User: Which surface of the target does this binder cover? The target is a phage protein, and the binder is an antibody Fv with a heavy chain (HC) and a light chain (LC).

Target: MIITGMKHFESVCQKKLVEWYNKNRSETPIDLGDVFIVWSCKTLQNYKCLVSTAVSGDGIYAEYTFNGDKQELYEDVYKKLTNTCHKDE

Starting binder: VH: QVQLVQSGAEVKKPGASVKVSCKASGYDFEKWSIHWVRQAPGQGLEWMGRIATDDGETKYAPRLQDRVTMTRDTSTSTVYMELSSLRSEDTAVYYCARIGLHREGLPDYWGQGTTVTVSS VL: DVVMTQSPLSLPVTLGQPASISCKSSQSLLDDYGVNALNWFQQRPGQSPRRLIYEASNRDSGVPDRFSGSGSGTDFTLKISRVEAEDVGVYYCMQRIKAPHTFGQGTRLEIK

This is the structural model for those sequences.
Amino acid sequence: MIITGMKHFESVCQKKLVEWYNKNRSETPIDLGDVFIVWSCKTLQNYKCLVSTAVSGDGIYAEYTFNGDKQELYEDVYKKLTNTCHKDE
Amino acid sequence: QVQLVQSGAEVKKPGASVKVSCKASGYDFEKWSIHWVRQAPGQGLEWMGRIATDDGETKYAPRLQDRVTMTRDTSTSTVYMELSSLRSEDTAVYYCARIGLHREGLPDYWGQGTTVTVSS
Amino acid sequence: DVVMTQSPLSLPVTLGQPASISCKSSQSLLDDYGVNALNWFQQRPGQSPRRLIYEASNRDSGVPDRFSGSGSGTDFTLKISRVEAEDVGVYYCMQRIKAPHTFGQGTRLEIK
């Protein structure tokens, strides 16, 4: 896999999450406009970002890490388990 | 302002093909799929399929998949739907639409519709 | 395919009175995230369809608050608290749990 810069890395990751979501979570497709970059960074030849969906209530995040030396992209998909408001303190 | 503008009405004979265009404006064309929905006279709505406008990936309704082809041209922000081997039951109004099927709070946008009449 | 059944198919209503439209699916529309994959559409005479309700109960932007959706699983309802002249048209439910996405037969709302 070849990454030509941060914007390219981000677009690849957004597309990867759309593909993962449409294959694994629902037959109803989401679009590129349904995902967004939460943050991204580059250190030397390595890239990393966190991608989220705009789909209400799914709790999905994906973390992408590109190893520039190996030209490999890693995808870690997370799901929110709980959401708790602590008010009575 | 988001707009979807479709090509004009068509009259076809059975066995022919029709290709309807849908030109999008007012938004980032490659970020949103276009769906096609048709409506026979006096009938309800039938989902035909959708096309992802970034790479052209399609999903078709199984009963149409042998006859329908959807394509897009990113340089003109235009989607095309072609239906081949036309039959009289294909007489309908054909709509293109940007529908967020999981869309929280965003409005959908529909083309004005294209009437296709199949008559011998 | 998921079959969507609407009732009534014809709904004459006196202006200012409430209206209620039922939609039933042949299988649960509740997805793995607890979201009901059901949308409601309105088609006014001579116009393209317009989505009113997404995820069974959420109004789209610009939809009047007299429209409300409810239900879960296989049974869903669209309500109009006070019908206005502009509400004349055909109302469709649509499932989005599974391709091909399918619509109900439509409910024609008319002012009597």
């Amino acid at each position: 896999m070849i990454i030509t810069g941060m914007k390219h890395f981000e677009s690849v990751c957004q597309k990867k999450l759309v593909e993962w979501y449409n294959k694994n979570r629902s037959e109803t497709p989401i679009d590129l406009g349904d995902v967004f970059i939460v943050w991204s960074c580059k250190t030397l030849q390595n890239y990393k970002c966190l991608v989220s969906t705009a789909v209400s209530g799914d709790g999905i995040y994906a973390e992408y890490t590109f190893n520039g030396d190996k030209q490999e992209l890693y995808e870690d998909v997370y799901k929110k388990l709980t959401n708790t408001c602590h008010k009575d303190e | 302002q988001v707009q979807l503008v479709q090509s004009g009405a068509e009259v076809k004979k059975p066995g022919a093909s029709v290709k309807v265009s849908c030109k999008a404006s007012g938004y980032d064309f490659e970020k949103w799929s276009i769906h096609w929905v048709r409506q026979a006279p006096g009938q309800g709505l039938e989902w035909m399929g959708r096309i992802a406008t970034d790479d052209g990936e399609t999903k078709y309704a199984p009963r149409l998949q042998d006859r329908v082809t959807m394509t897009r041209d990113t340089s003109t922000s235009t989607v095309y739907m072609e239906l081949s081997s036309l039959r009289s039951e294909d007489t309908a109004v054909y709509y293109c639409a940007r529908i967020g099927l999981h869309r929280e709070g965003l409005p959908d946008y529909w083309g004005q519709g294209t009437t296709v009449t199949v008559s011998s | 395919d998921v079959v969507m059944t609407q009732s009534p198919l014809s709904l004459p209503v006196t202006l200012g009175q409430p209206a209620s439209i039922s939609c039933k699916s042949s299988q649960s529309l509740l997805d793995d995230y607890g979201v009901n994959a059901l949308n409601w559409f309105q088609q006014r005479p001579g116009q393209s369809p317009r989505r009113l309700i997404y995820e069974a109960s959420n109004r789209d932007s610009g939809v009047p608050d007299r429209f409300s959706g409810s239900g879960s699983g296989t049974d869903f309802t669209l309500k109009i608290s006070r019908v206005e002249a502009e509400d004349v048209g055909v109302y469709y439910c649509m499932q989005r749990i599974k391709a091909p996405h399918t619509f109900g037969q439509g409910t024609r709302l008319e002012i009597k």

Reply: It covers the target's stretch from Arg25 to Asp34, a loop with helical residues at either end, and reaches Lys15 and the area around Asp58. Numbering runs sequentially along each chain and follows no antibody scheme. All structures here are computer models, and every effect on binding is predicted from them, not measured.

User: Rate the mutant combining HC K31M, LC K98Y and LC H101W as positive, negative, or null for affinity.

Reply: Strongly negative, by prediction. In the starting design, HC Lys31 lies against target Leu32 and Gly33 and forms backbone hydrogen bonds with them. LC Lys98 rests on target Glu27, and LC His101 grazes target Thr28. The mutant cannot be placed reliably on the target, so there are no new contacts to explain the loss or single out an edit. The start remains the working design.

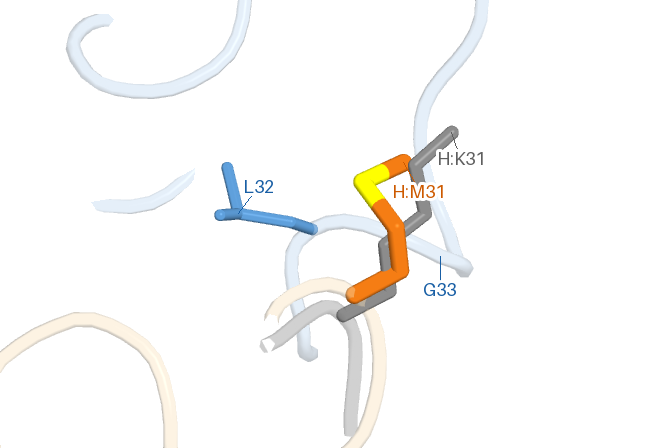
HC K31M is shown beside target Leu32 and Gly33, with the old side chain gray, the new one orange and the target's residues blue. Only one of the repeated predictions is pictured each time, with dashes for its possible hydrogen bonds; a bond that most other predictions lack is treated as absent in the text.

User: Is this binder improved by HC R103N?

Reply: It appears not; predicted binding hardly changes. The arginine, in CDR-H3, only brushes target Ala54, and the shorter, neutral asparagine only brushes target Asp34. Trading one marginal contact for another plausibly counts for little, and the arginine stays.

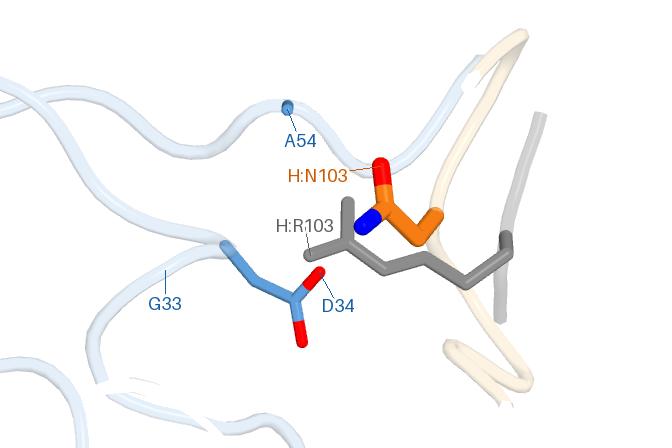
HC R103N is shown with target Gly33, Asp34 and Ala54.

User: Would the binder bind better or worse after LC A99L?

Reply: Better, the prediction says. The alanine, in CDR-L3, hydrogen-bonds through its backbone to target Glu27. Leucine instead lies against both Glu27 and Thr28 of the target. Even polar residues have carbon surfaces, and leucine probably covers some that a methyl group cannot reach. This edit enters the working design.

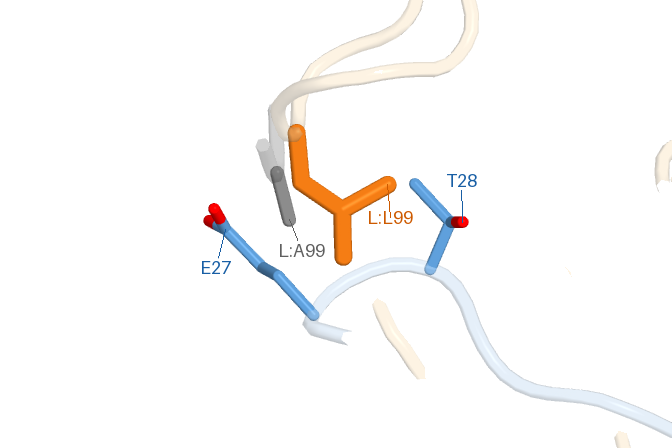
LC A99L is shown with target Glu27 and Thr28.

User: Assuming the mutant with LC K98Q and LC L99F were built, would it beat the working design at binding the target?

Reply: Probably not; it is predicted to fall far short. In the working design, LC Lys98 forms a salt bridge with target Glu27, which glutamine scarcely reaches. Phenylalanine sits on target Pro29, giving up the leucine's hold on Glu27 and Thr28. The salt bridge from HC Asp55 to target Lys15 also goes, as does the packing of LC His101 on target Thr28. The bulky ring may shift the fit, but either edit could be responsible, and neither is kept.

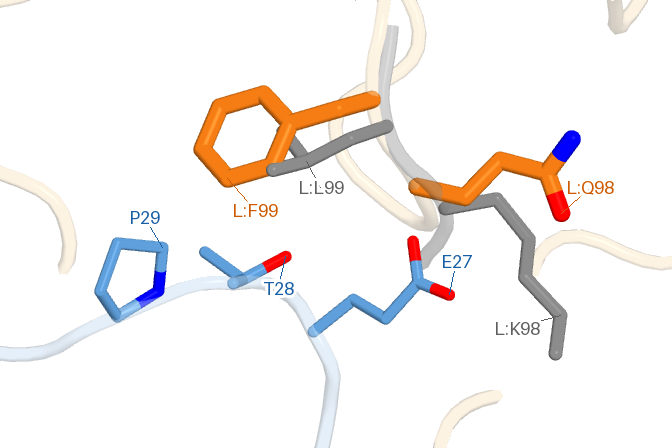
LC L99F and K98Q are shown with target Glu27, Thr28 and Pro29.

User: Good or bad for binding: LC D32W, Y33N and K98H together?

Reply: Good, by a large predicted margin. In CDR-L1, Asp32 has no stable contact, whereas tryptophan hydrogen-bonds to target Tyr21 and lies across Tyr21, Arg25 and Ser26. LC Tyr33 hydrogen-bonds to target Arg25 and leans on Arg25, Gly57 and Asp58. The smaller asparagine keeps that bond and the Gly57 contact, and adds a hydrogen bond to the backbone of target Ser56. LC His98 replaces the salt bridge to target Glu27 with a hydrogen bond.

Elsewhere, HC Arg50 gains a salt bridge with target Asp31, and HC His102 gains hydrogen bonds to target Thr28 and the Ser56 backbone. The loops may be settling closer together, although this mutant cannot say which edit matters. All three join the working design.

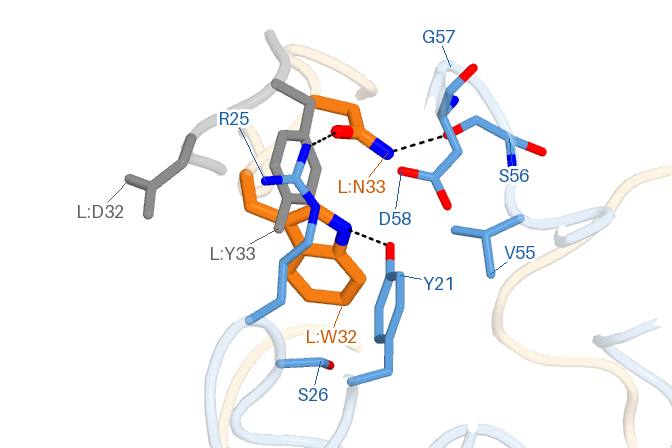
LC Y33N and D32W are shown with target Tyr21, Arg25, Ser26 and Val55 through Asp58.

User: Rate HC D54Y with LC H101L as positive, negative, or null for affinity.

Reply: Positive, most likely, going by the model. HC Asp54, in CDR-H2, forms a salt bridge with target Lys15 and touches target Leu32. Tyrosine packs against both, and HC Asp55 loses its own bridge to that lysine. An aromatic ring may suit the leucine and the lysine's hydrocarbon stem better than a charge does. Meanwhile, LC Leu101 only skims target Thr28, where histidine packs, and LC Leu99 picks up packing on target Glu27. The credit cannot be divided, and both edits carry forward.

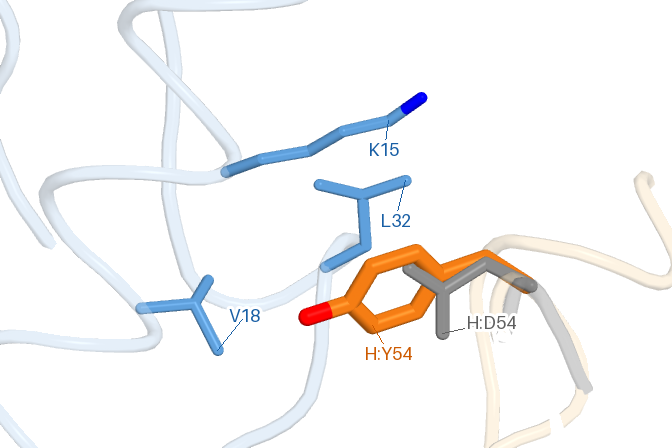
HC D54Y is shown with target Lys15, Val18 and Leu32.

User: Is this binder improved by LC W32D?

Reply: It appears not; computed binding stays about level. Tryptophan covers target Tyr21 and Arg25, while aspartate hardly reaches Arg25. Nearby bonds rearrange, with HC Glu104 gaining one to target Ser56 as HC His102 loses its own. The ring looks dispensable, which suggests that the earlier gain owes more to LC Y33N, K98H or both. The working design keeps tryptophan.

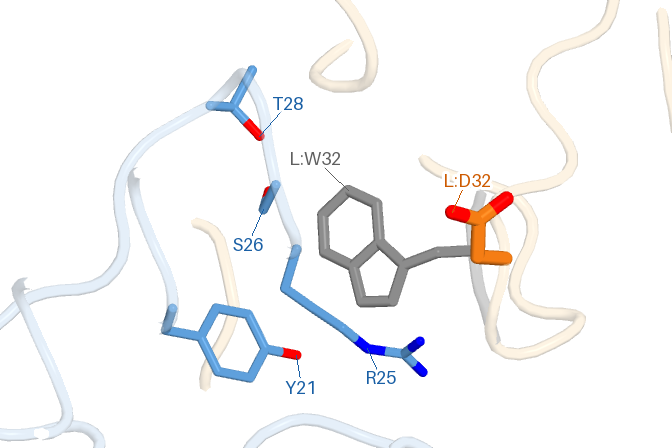
LC W32D is shown with target Tyr21, Arg25, Ser26 and Thr28.

User: Would the binder bind better or worse after HC R50Y and LC N33P?

Reply: Worse, according to the prediction. In CDR-H2, tyrosine retains the arginine's contact with target Pro29 but lacks its salt bridge to target Asp31. LC Asn33 at this stage hydrogen-bonds to target Asp58 and the Ser56 backbone and touches Gly57. Proline, which cannot donate a hydrogen bond, merely rests on Asp58. Some bonds form elsewhere, but HC Lys59 leaves target Pro29 and HC His102 loses its backbone bond to target Ser56. Either edit may contribute, and both are dropped.

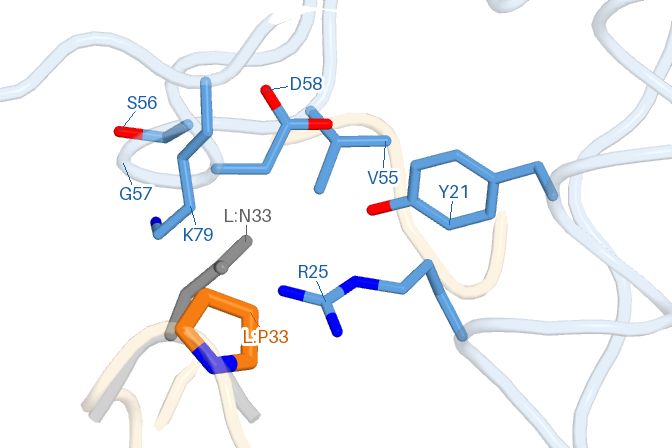
LC N33P is shown with target Tyr21, Arg25, Val55 through Asp58, and Lys79.

User: Assuming the mutant with HC H102Q, HC R103Q and LC L101F were built, would it beat the working design?

Reply: Probably not; its expected binding is weaker. HC His102 spans two target loops, hydrogen-bonding with Thr28, Pro29 and Ser56, largely at their backbones, and nestling against Thr28, Ile30 and Val55. Glutamine makes only glancing contacts there. HC Arg103 now bonds to the backbone of target Gly33 and packs against Ala54, and its replacement just grazes them. LC Phe101 meets target Thr28 more fully than leucine does, without rescuing the mutant. Losing the compact, polar histidine ring is a plausible cause, though that edit is not isolated. None is kept.

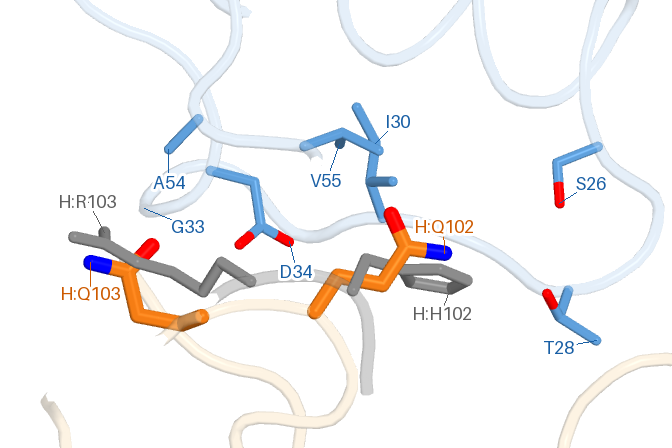
HC H102Q and R103Q are shown with target residues including Thr28, Ile30, Gly33, Ala54 and Val55.

User: Good or bad for binding: LC R96Y?

Reply: Neither good nor bad, as modelled. Both residues hydrogen-bond to target Thr28 through their backbone, which probably explains why this CDR-L3 side chain can change. HC Arg103 gains a salt bridge with target Asp34 to no evident benefit, and the working design is unchanged.

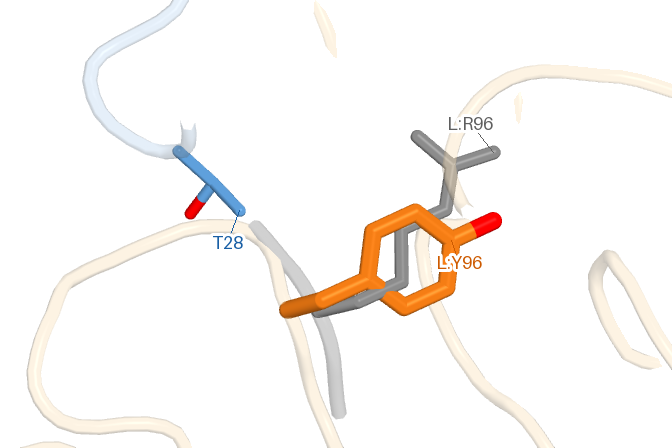
LC R96Y is shown with target Thr28.

User: Rate HC I99L as positive, negative, or null for affinity.

Reply: Null is the prediction. Neither residue makes a lasting target contact from this CDR-H3 position, and the two are alike in size and hydrophobicity. Isoleucine stays.

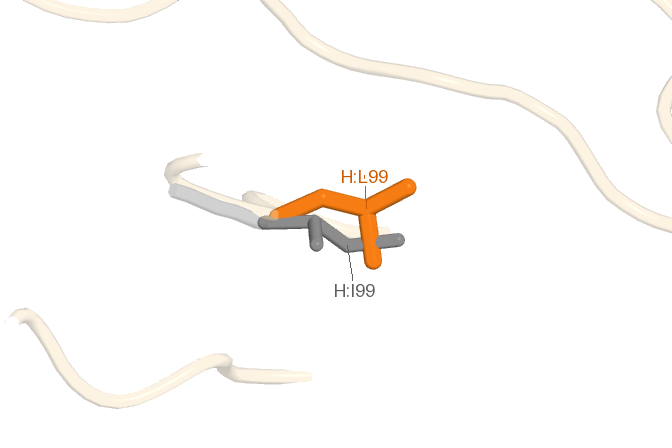
HC I99L is shown with no target residue close enough to draw.

User: Is this binder improved by HC R50F?

Reply: It appears not; predicted binding worsens. Phenylalanine still meets target Pro29 but cannot form the arginine's salt bridge with target Asp31. HC Lys59 also comes away from Pro29, as it does in the mutant with HC Tyr50, and LC Asn33 trades its hydrogen bond to target Asp58 for simple packing. The cost could lie in the missing charge or in the ring's shape. Arginine is retained.

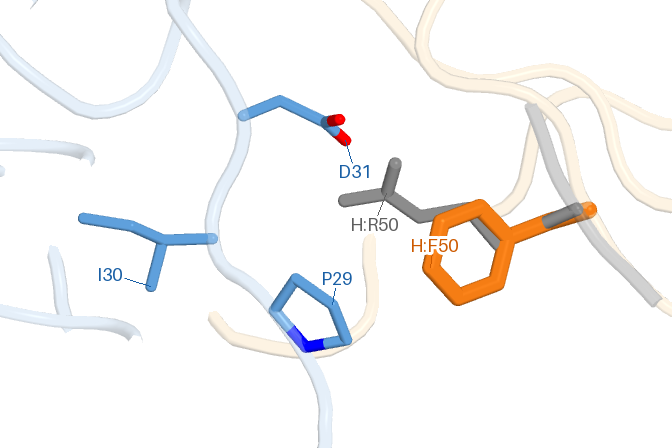
HC R50F is shown with target Pro29, Ile30 and Asp31.

User: Would the binder bind better or worse after LC V35Y, H98W and L101I?

Reply: Worse, apparently, in the model. LC Val35 touches target Ser56, and tyrosine extends that contact to Gly57. Tryptophan gives up the histidine's hydrogen bond to target Glu27 and only skims Glu27 and Thr28, while isoleucine loses the leucine's faint touch on Thr28. Hydrogen bonds also disappear from HC His102 to target Ser56, LC Asn33 to target Asp58 and LC Leu99 to target Glu27. The larger rings may disturb this polar network, but the edits cannot be judged separately. All are left out.

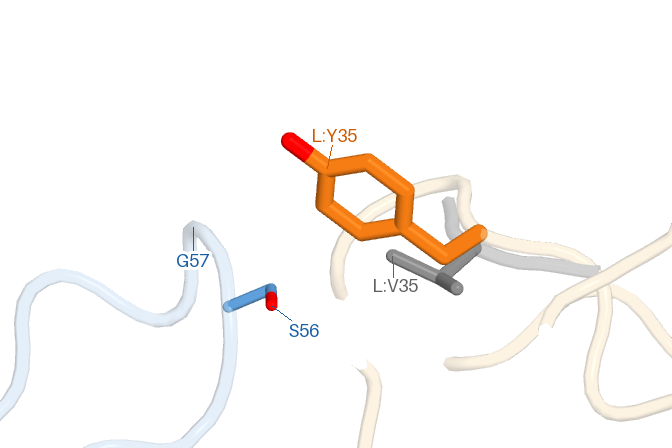
LC V35Y is shown with target Ser56 and Gly57.

User: Assuming the mutant with LC W32S and LC R96H were built, would it beat the working design?

Reply: Probably not; they are predicted to be even. Serine exchanges the tryptophan's packing on target Tyr21 and Arg25 for a slight touch on Arg25, and histidine preserves the arginine's backbone bond to target Thr28. Elsewhere, some hydrogen bonds are lost and some packing is gained. Both positions again seem tolerant, and the working design stands.

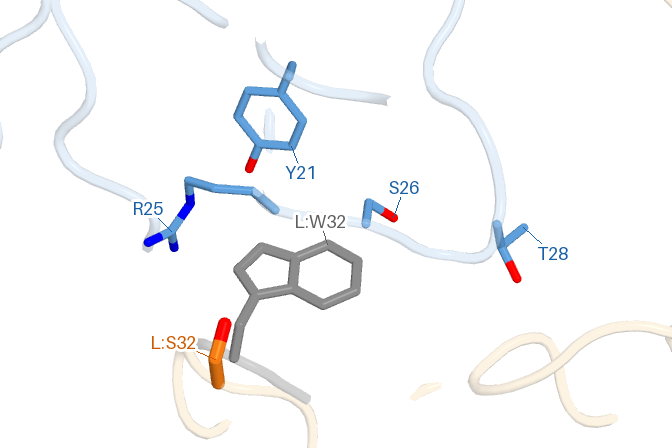
LC W32S is shown with target Tyr21, Arg25, Ser26 and Thr28.

User: Good or bad for binding: HC R50M?

Reply: Neither, by prediction. Methionine keeps the contact with target Pro29 and loses the salt bridge to target Asp31, just as phenylalanine does, so that bridge seems unnecessary. Here, however, HC Lys59 stays on Pro29. The likely lesson is that the site accepts a flexible chain, charged or not, more readily than a rigid ring. The working design keeps arginine.

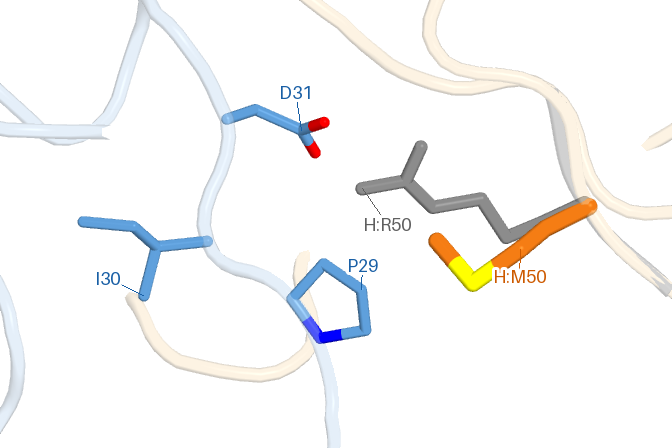
HC R50M is shown with target Pro29, Ile30 and Asp31.

User: Rate HC G100I with LC W32D as positive, negative, or null for affinity.

Reply: Most likely null, as computed. Neither glycine nor isoleucine at HC position 100 engages the target consistently. Aspartate again gives up the tryptophan's packing on target Tyr21 and Arg25, leaving a faint Arg25 contact, with no apparent net cost. Neither edit is adopted.

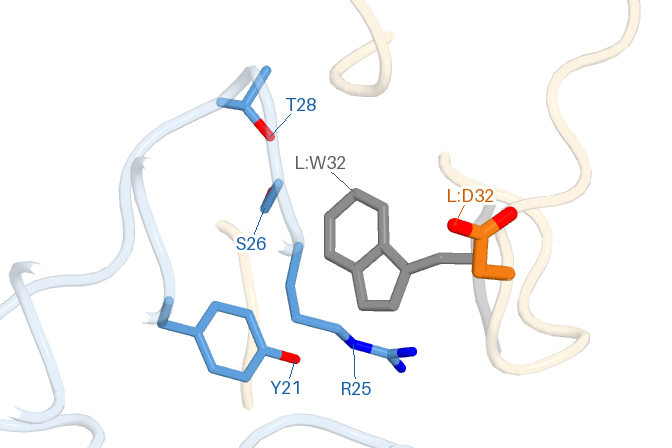
LC W32D is shown near target Tyr21, Arg25, Ser26 and Thr28.

User: Which design comes out best overall?

Reply: The working design carrying HC D54Y and LC D32W, Y33N, K98H, A99L and H101L. It is predicted to bind far better than the start, and its interface is modelled with confidence.

Final binder: VH: QVQLVQSGAEVKKPGASVKVSCKASGYDFEKWSIHWVRQAPGQGLEWMGRIATYDGETKYAPRLQDRVTMTRDTSTSTVYMELSSLRSEDTAVYYCARIGLHREGLPDYWGQGTTVTVSS VL: DVVMTQSPLSLPVTLGQPASISCKSSQSLLDWNGVNALNWFQQRPGQSPRRLIYEASNRDSGVPDRFSGSGSGTDFTLKISRVEAEDVGVYYCMQRIHLPLTFGQGTRLEIK

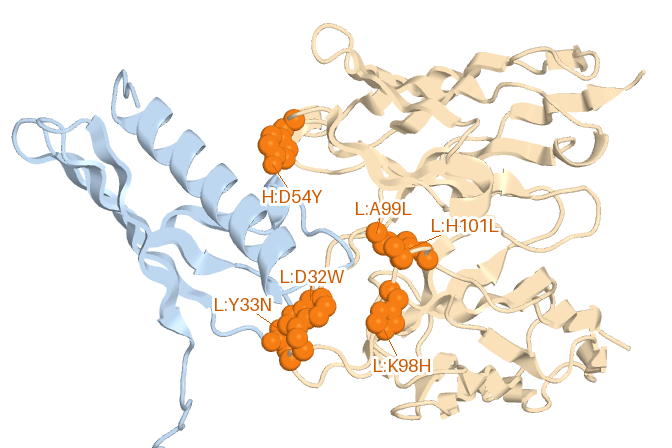
The whole final complex is shown with the target pale blue, the binder pale orange and the side chains that differ from the start as orange spheres.

User: What does this target want from a binder?

Reply: The predictions favor compact polar residues that hydrogen-bond to its loops: HC His102 between target Thr28 and Ser56, LC Asn33 along target Ser56 to Asp58, and LC His98 at target Glu27. They also favor leucine at LC position 99, against target Glu27 and Thr28, and possibly tyrosine at HC position 54, over target Lys15 and Leu32. Of these, only the leucine's benefit is isolated. HC Lys31, Trp32 and Ser33 hold target Asp31 through Asp34, though their side-chain needs remain unresolved.

LC positions 32 and 96 appear permissive, even though both make contacts. The predictions argue against an aromatic ring at HC position 50, where arginine or methionine serves. Less certainly, because those edits come in groups, they discourage replacing HC His102, placing proline at LC position 33, and crowding LC positions 35, 98 and 99 with large aromatic side chains.